# Fitting a nanobody to the loops of a flavin reductase

How does a binder grip a surface that mixes acidic side chains, small greasy patches and exposed backbone? It has to cover the nonpolar parts while leaving the polar ones with partners. That is the problem posed by this loop-rich site on an NADH-flavin reductase from Betaproteobacteria.

The target sequence: MVVGGAGSLEVAPGVQLVDTPEFPEQWKASALGAREALNLLRAETELNWTLLSPSAMLQPGQRTGQFRLGKDQLLVDAEGNSHISVEDYAVAMIDELEKGEHPRSRFTVGY

The starting nanobody: QVQLQESGGGLVQAGGSLRLSCAVSGSISSINYVGWYRQAPGKQREFVASIISDGRIYYRDSVKGRFTISRDNAKNTVYLQMNSLKPEDTAVYYCNAKTPFASLGHPSGEYWGQGTQVTVSS

Residues are numbered sequentially along each chain, without an antibody numbering scheme. Every structure and outcome here is a computed prediction, untested by experiment. Each design edits the working design, the best one so far, and is judged against it.

## CDR3 and the edge of the site

Is the nanobody predicted to bind better or worse after Phe101→Leu and His106→Val, both in CDR3? Better, the prediction says. Phe101 lies against the target's Leu17, Glu22, Phe23 and Pro24, whereas the smaller leucine keeps just Glu22 and Phe23. Position 106 stays peripheral, brushing target Pro24. The gains appear elsewhere, as binder Tyr33 and Phe47 settle against target Ala78, so a slimmer CDR3 may let the whole nanobody seat better. Both edits enter the working design.

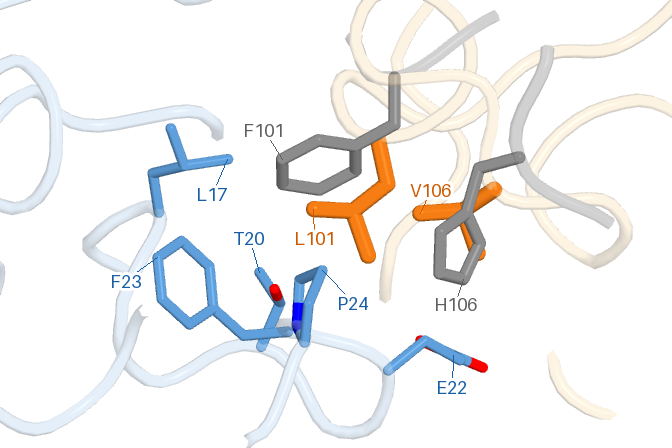
Phe101→Leu and His106→Val near target Glu22, Phe23 and Pro24, with old side chains in gray, new ones in orange and target residues in blue. The close-ups each come from a single predicted structure, whose polar contacts are dashed; the discussion ignores those that don't recur across predictions.

Does a design with Ser30→His in CDR1, plus Ser53→Met and Tyr58→Met in CDR2, retain less modelled affinity? Yes, it is predicted to retain less. His30 improves on serine's glancing touch, meeting target Pro21 and hydrogen bonding to Glu22. But Met53 finds no lasting partner, and Met58 keeps target Ala78 while giving up Asp77. Binder Tyr33 and Ser50 also lose their hydrogen bonds to the Ala78 backbone, which may outweigh the gain at the edge.

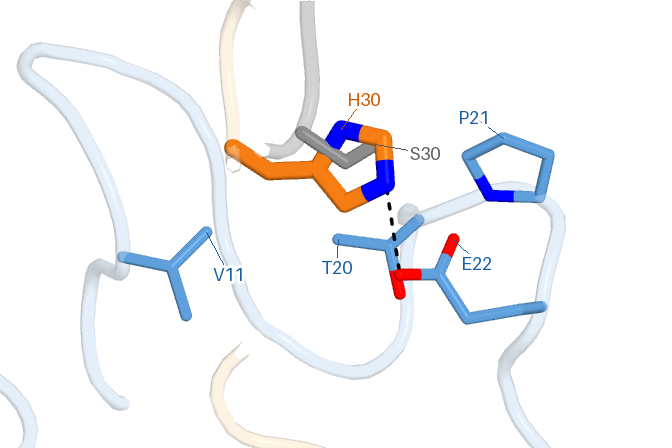
Ser30→His beside target Thr20, Pro21 and Glu22.

## The target's 76–82 stretch and its neighbors

Would Asn32→Gly in CDR1 and Ser50→Asp in CDR2 be a step backward? Yes, predicted binding worsens sharply, and the model cannot place the nanobody reliably. Asn32 only grazes target Val11 and Val76, but Ser50 hydrogen bonds to the backbone of target Ala78. Aspartate would put a negative charge near the target's Asp77 and Glu79, a plausible penalty, though glycine could also loosen CDR1.

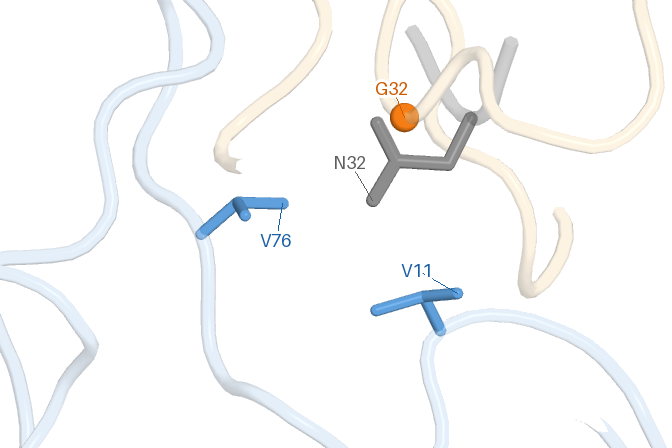
Asn32→Gly laid onto the working design's pose, near target Val11 and Val76.

Is weaker binding predicted for Ser50→Arg with the CDR3 edits Ser103→Thr and Leu104→Pro? Yes, much weaker binding is predicted, with no dependable pose. In the working design, Ser103 hydrogen bonds to the backbone of target Ser82, and Leu104 rests on target Trp27, Ala56 and Met57. Proline would shorten that nonpolar reach and constrain the loop. Arginine might suit an acidic target in principle, but it may be too long for Ser50's place.

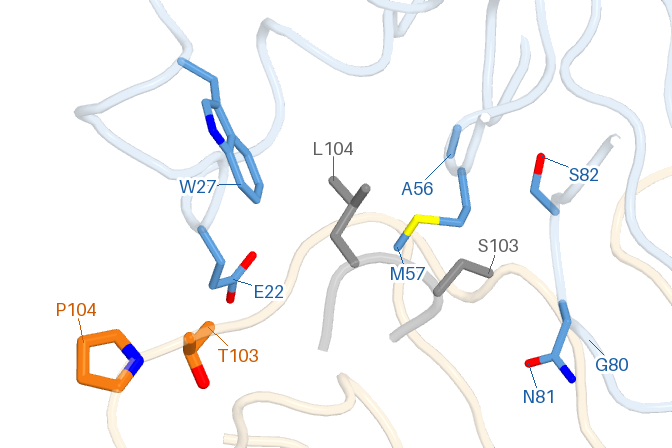
Ser103→Thr and Leu104→Pro overlaid on the working design's pose, with target Trp27, Ala56, Met57 and Ser82.

Would computed binding be better or worse with just Ser50→Ile and Ser103→Thr? Far worse, apparently, as the model again finds no convincing complex even with Leu104 intact. Isoleucine cannot make serine's side-chain hydrogen bond to target Ala78. Threonine keeps a hydroxyl, but its extra methyl may crowd the approach to target Ser82. Either edit could be responsible.

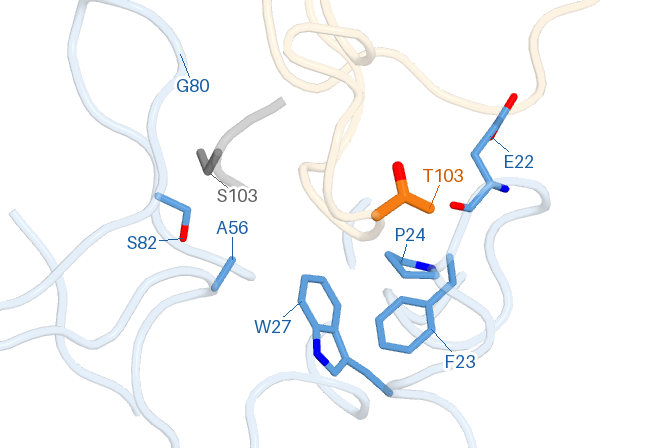
Ser103→Thr placed on the working design's pose, near target Gly80 and Ser82.

Is the nanobody expected to hold less affinity with Arg56→Gly in CDR2 and Leu101→Phe? Yes, far less is predicted, and its placement becomes uncertain. Arg56 sits near the like-charged target Arg68, so removing it might seem helpful, while phenylalanine restores the starting residue against target Glu22 and Phe23. The contacts do not explain a loss this large.

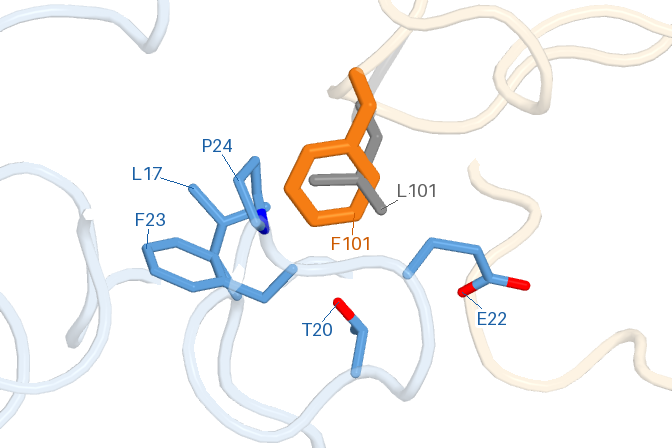
Leu101→Phe among target Leu17, Glu22, Phe23 and Pro24.

Would Tyr33→Leu in CDR1 and Tyr58→Leu set the binder back? Yes, by a long way in the prediction, which offers no trustworthy pose. Tyr33 covers target Ala78, Glu79 and Gly80 and hydrogen bonds to the Ala78 backbone, while Tyr58 leans on target Asp77 and Ala78. Losing both rings at once probably leaves this loop poorly covered.

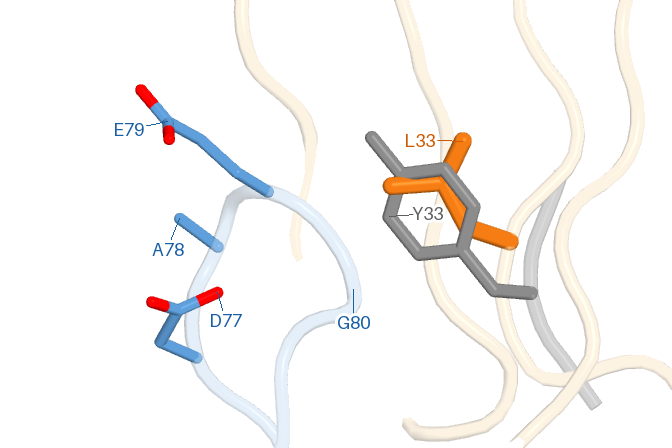
Tyr33→Leu beside target Ala78, Glu79 and Gly80.

Is weaker binding expected from Asn32→Ile and Tyr33→Val together with Ile52→Phe in CDR2? No, much better binding is predicted. Ile32, like the asparagine, makes only light contact, and Val33 gives up the tyrosine's hydrogen bond and most of its coverage. But where Ile52 meets only target Val76, Phe52 spreads across Val76, Ala78 and Gly80, small residues that let a flat ring approach closely.

In the binder's framework, Tyr37 now hydrogen bonds to target Glu79 and Phe47 shifts onto it, while binder Arg56 is no longer close to target Arg68. The ring at 52 may take over from the ring at 33, though no edit is tested alone. All three join the working design.

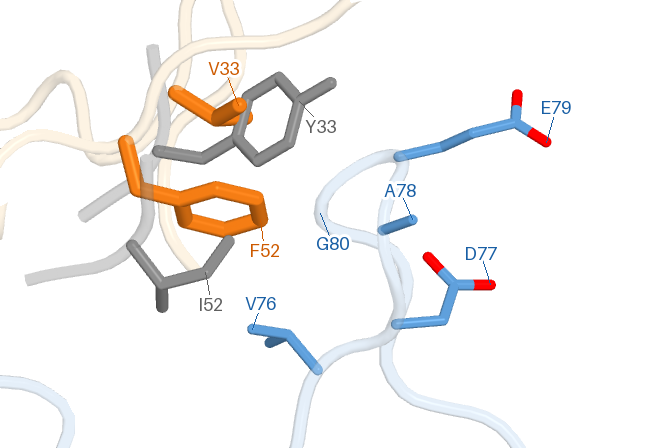
Ile52→Phe and Tyr33→Val along the target loop from Val76 to Gly80.

## Around target Glu22, Trp27 and Glu79

Would the modelled nanobody bind better or worse after Leu101→Ala and Ser108→Arg in CDR3? Much worse, by prediction. Alanine still reaches target Glu22 but loses leucine's contact with Phe23. Ser108 hydrogen bonds to Glu22, and arginine, despite its complementary charge, only skims it. Binder Ser103 also loses its bond to target Ser82, suggesting that the disturbance spreads along CDR3.

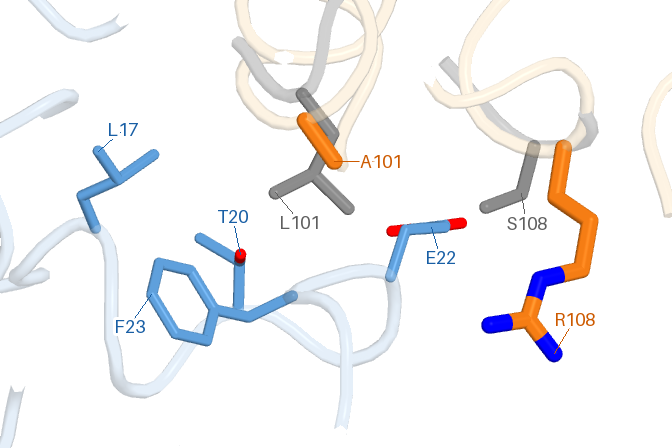
Leu101→Ala and Ser108→Arg near target Glu22 and Phe23.

Does a design carrying Ile32→Phe, Arg56→Asp and Leu101→Phe retain less predicted affinity? Yes, the model expects much less. Both rings add contact, Phe32 with target Val76 and Gly80, and Phe101 with target Leu17 and Thr20. Yet Asp56 loses arginine's faint touch on Val76, binder Lys98 stops nestling against target Glu79 and Gly80, and binder Ser108 loses its bond to Glu22. The added bulk may come at the expense of the fit nearby.

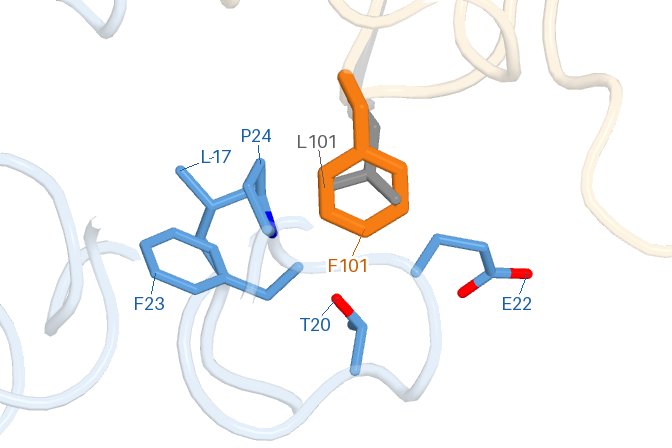
Leu101→Phe with target Leu17, Thr20, Glu22 and Phe23.

Would Phe52→His and Leu104→Val be a step backward? Yes, modelled binding worsens. Histidine adds a hydrogen bond to the backbone of target Ala78 but no longer covers Val76 and Gly80. The shorter Val104 keeps target Ala56 and picks up Leu17, while losing Phe23, Pro24 and Trp27. New hydrogen bonds, here and elsewhere, apparently do not repay the lost nonpolar coverage, and binder Arg56 is back near target Arg68.

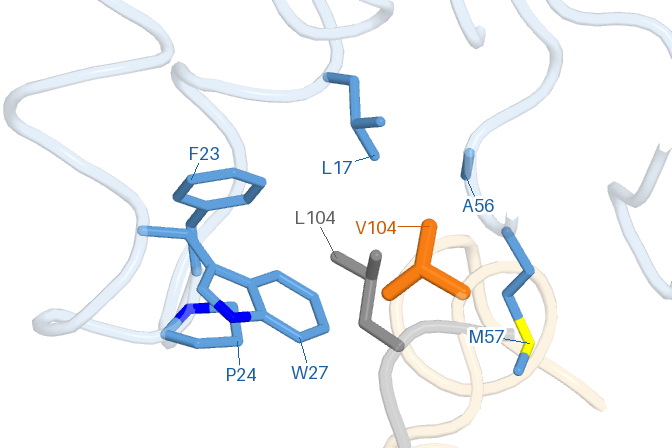
Leu104→Val near target Leu17, Trp27 and Ala56.

Is a design with the CDR3 pair Lys98→Ser and Ser108→Asn expected to bind less well? Yes, far weaker binding is predicted, with no settled pose. Lys98 lies along target Glu79 and Gly80 and hydrogen bonds to the Glu79 backbone. Serine probably cannot span that distance, and it removes a positive charge beside an acidic loop. Asparagine also enlarges the side chain facing target Glu22, so the cause is not isolated.

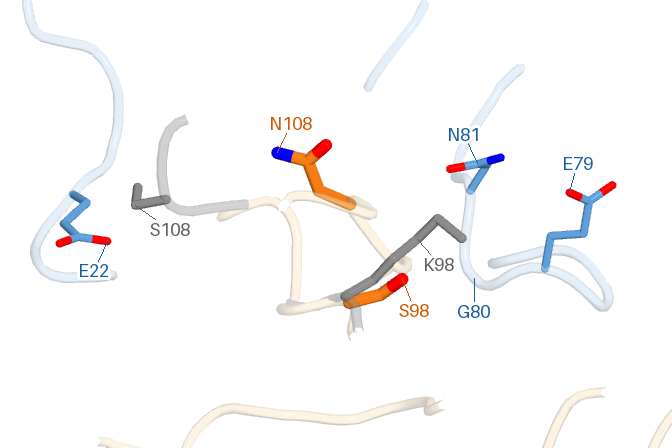
Lys98→Ser and Ser108→Asn superimposed on the working design's pose, with target Glu22, Glu79 and Gly80.

Is predicted binding better or worse after Lys98→Thr, Leu101→Ala and Ser108→Ala? Far worse, the model suggests, and it cannot dock this design with confidence. The edits remove the lysine's reach to target Glu79, the leucine's cover on Phe23 and the serine's hydroxyl at Glu22. CDR3 may simply have too little left to hold with.

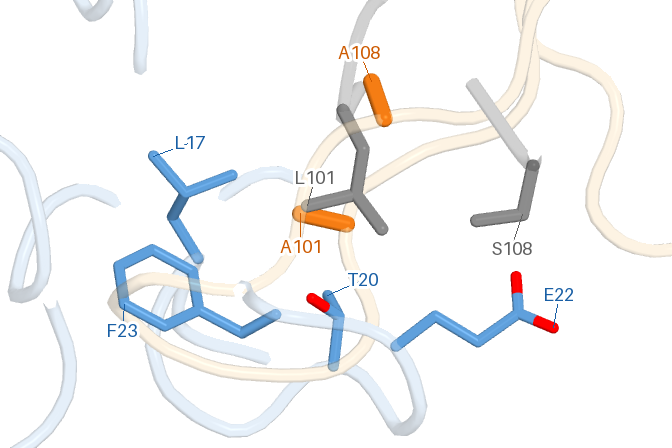
Leu101→Ala and Ser108→Ala mapped onto the working design's pose, near target Glu22 and Phe23.

Is the binder expected to keep less affinity with Ser50→Phe and Ser108→Trp? Yes, it is computed to keep far less, and no reliable complex emerges. Large rings replace the small hydroxyls that bond to target Ala78 and Glu22, and crowding is a likely cost. Every replacement of Ser50, whether acidic, basic, aliphatic or aromatic, comes with a lost pose, although always alongside other edits.

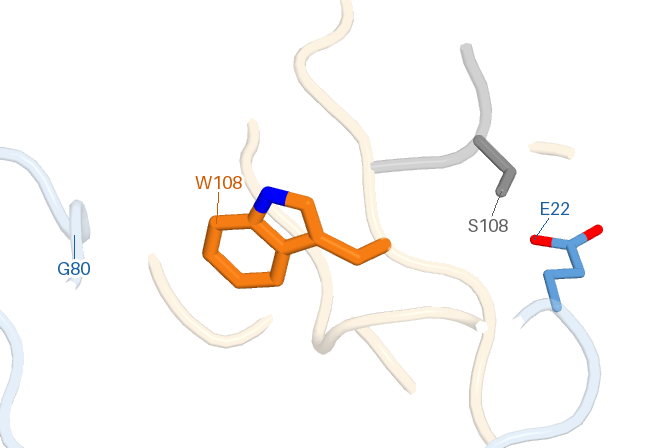
Ser108→Trp set onto the working design's pose, with target Glu22 and Gly80.

Would Phe52→Val and Leu104→Gly move the design backward? Yes, predicted binding falls steeply and the nanobody shifts position. Val52 keeps only target Val76, losing Ala78 and Gly80, and Gly104 leaves the patch around target Trp27 altogether. Binder Ile32 and Val33 draw closer to the target without making up the difference. Positions 52 and 104 are trimmed further than in the histidine and valine design and the loss is larger, suggesting that size matters at one or both.

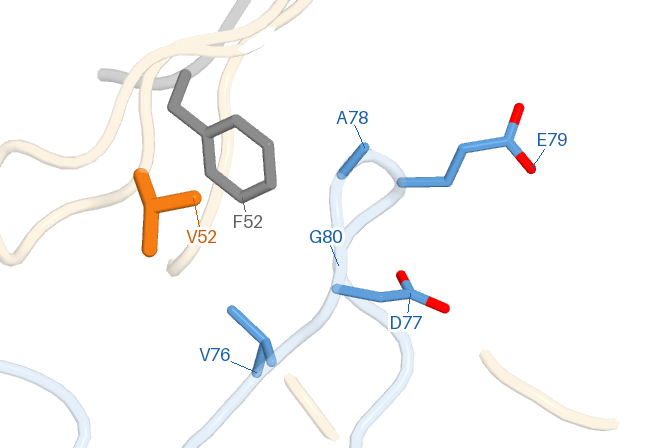
Phe52→Val beside target Val76, Ala78 and Gly80.

Is weaker binding predicted for Ser108→Gly and Gly109→Ser in CDR3? No, better binding is expected. Gly108 gives up serine's hydrogen bond to target Glu22, and position 109 makes no persistent contact before or after. However, binder Thr99 now lies against Glu22 and hydrogen bonds to it, and Lys98 trades target Gly80 for Asn81. Moving the glycine may let the loop adjust so that Thr99 takes over. Both edits are kept.

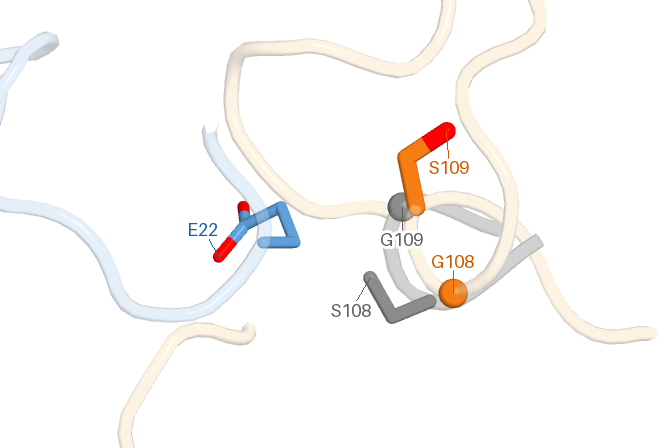
Ser108→Gly and Gly109→Ser near target Glu22.

## What this target wants

That last design is the best overall, with a confidently modelled interface and much stronger predicted binding than the start. It carries Asn32→Ile, Tyr33→Val, Ile52→Phe, Phe101→Leu, His106→Val, Ser108→Gly and Gly109→Ser.

Its sequence: QVQLQESGGGLVQAGGSLRLSCAVSGSISSIIVVGWYRQAPGKQREFVASIFSDGRIYYRDSVKGRFTISRDNAKNTVYLQMNSLKPEDTAVYYCNAKTPLASLGVPGSEYWGQGTQVTVSS

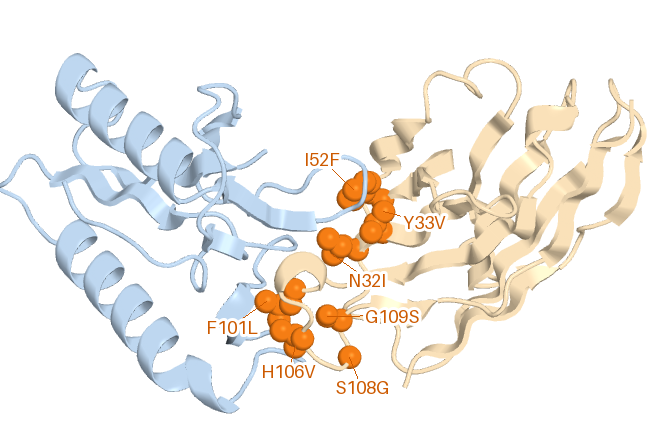
The final complex, with the target in pale blue, the binder in pale orange and side chains that differ from the start as orange spheres.

Because edits always come in groups, the preferences at single positions are inferences. Along the target's Val76–Gly80 loop, the predictions favor a nonpolar ring at binder position 52, paired with aliphatic residues at 32 and 33. They also favor a small hydroxyl at 50 to bond with the target's Ala78 backbone, with Tyr58 alongside. Target Glu79 is held by the binder's Tyr37, Phe47 and long, positive Lys98.

In CDR3, the predictions favor leucine at 101 against target Leu17 and Phe23, and leucine at 104 against target Trp27, Ala56 and Met57, with Val106 nearby. Binder Ser103 bonds to the target's Ser82 backbone. Target Glu22 takes hydrogen bonds from binder Ser30 and Thr99, with glycine at 108 and serine at 109.

The predictions argue against bulk or charge at 50, large side chains at 108, and shortening 52, 98 or 104. At 101, designs fare poorly with either alanine or a restored phenylalanine. Above all, the predictions discourage buying a new contact at the cost of the fit along the target's Val76–Ser82 stretch.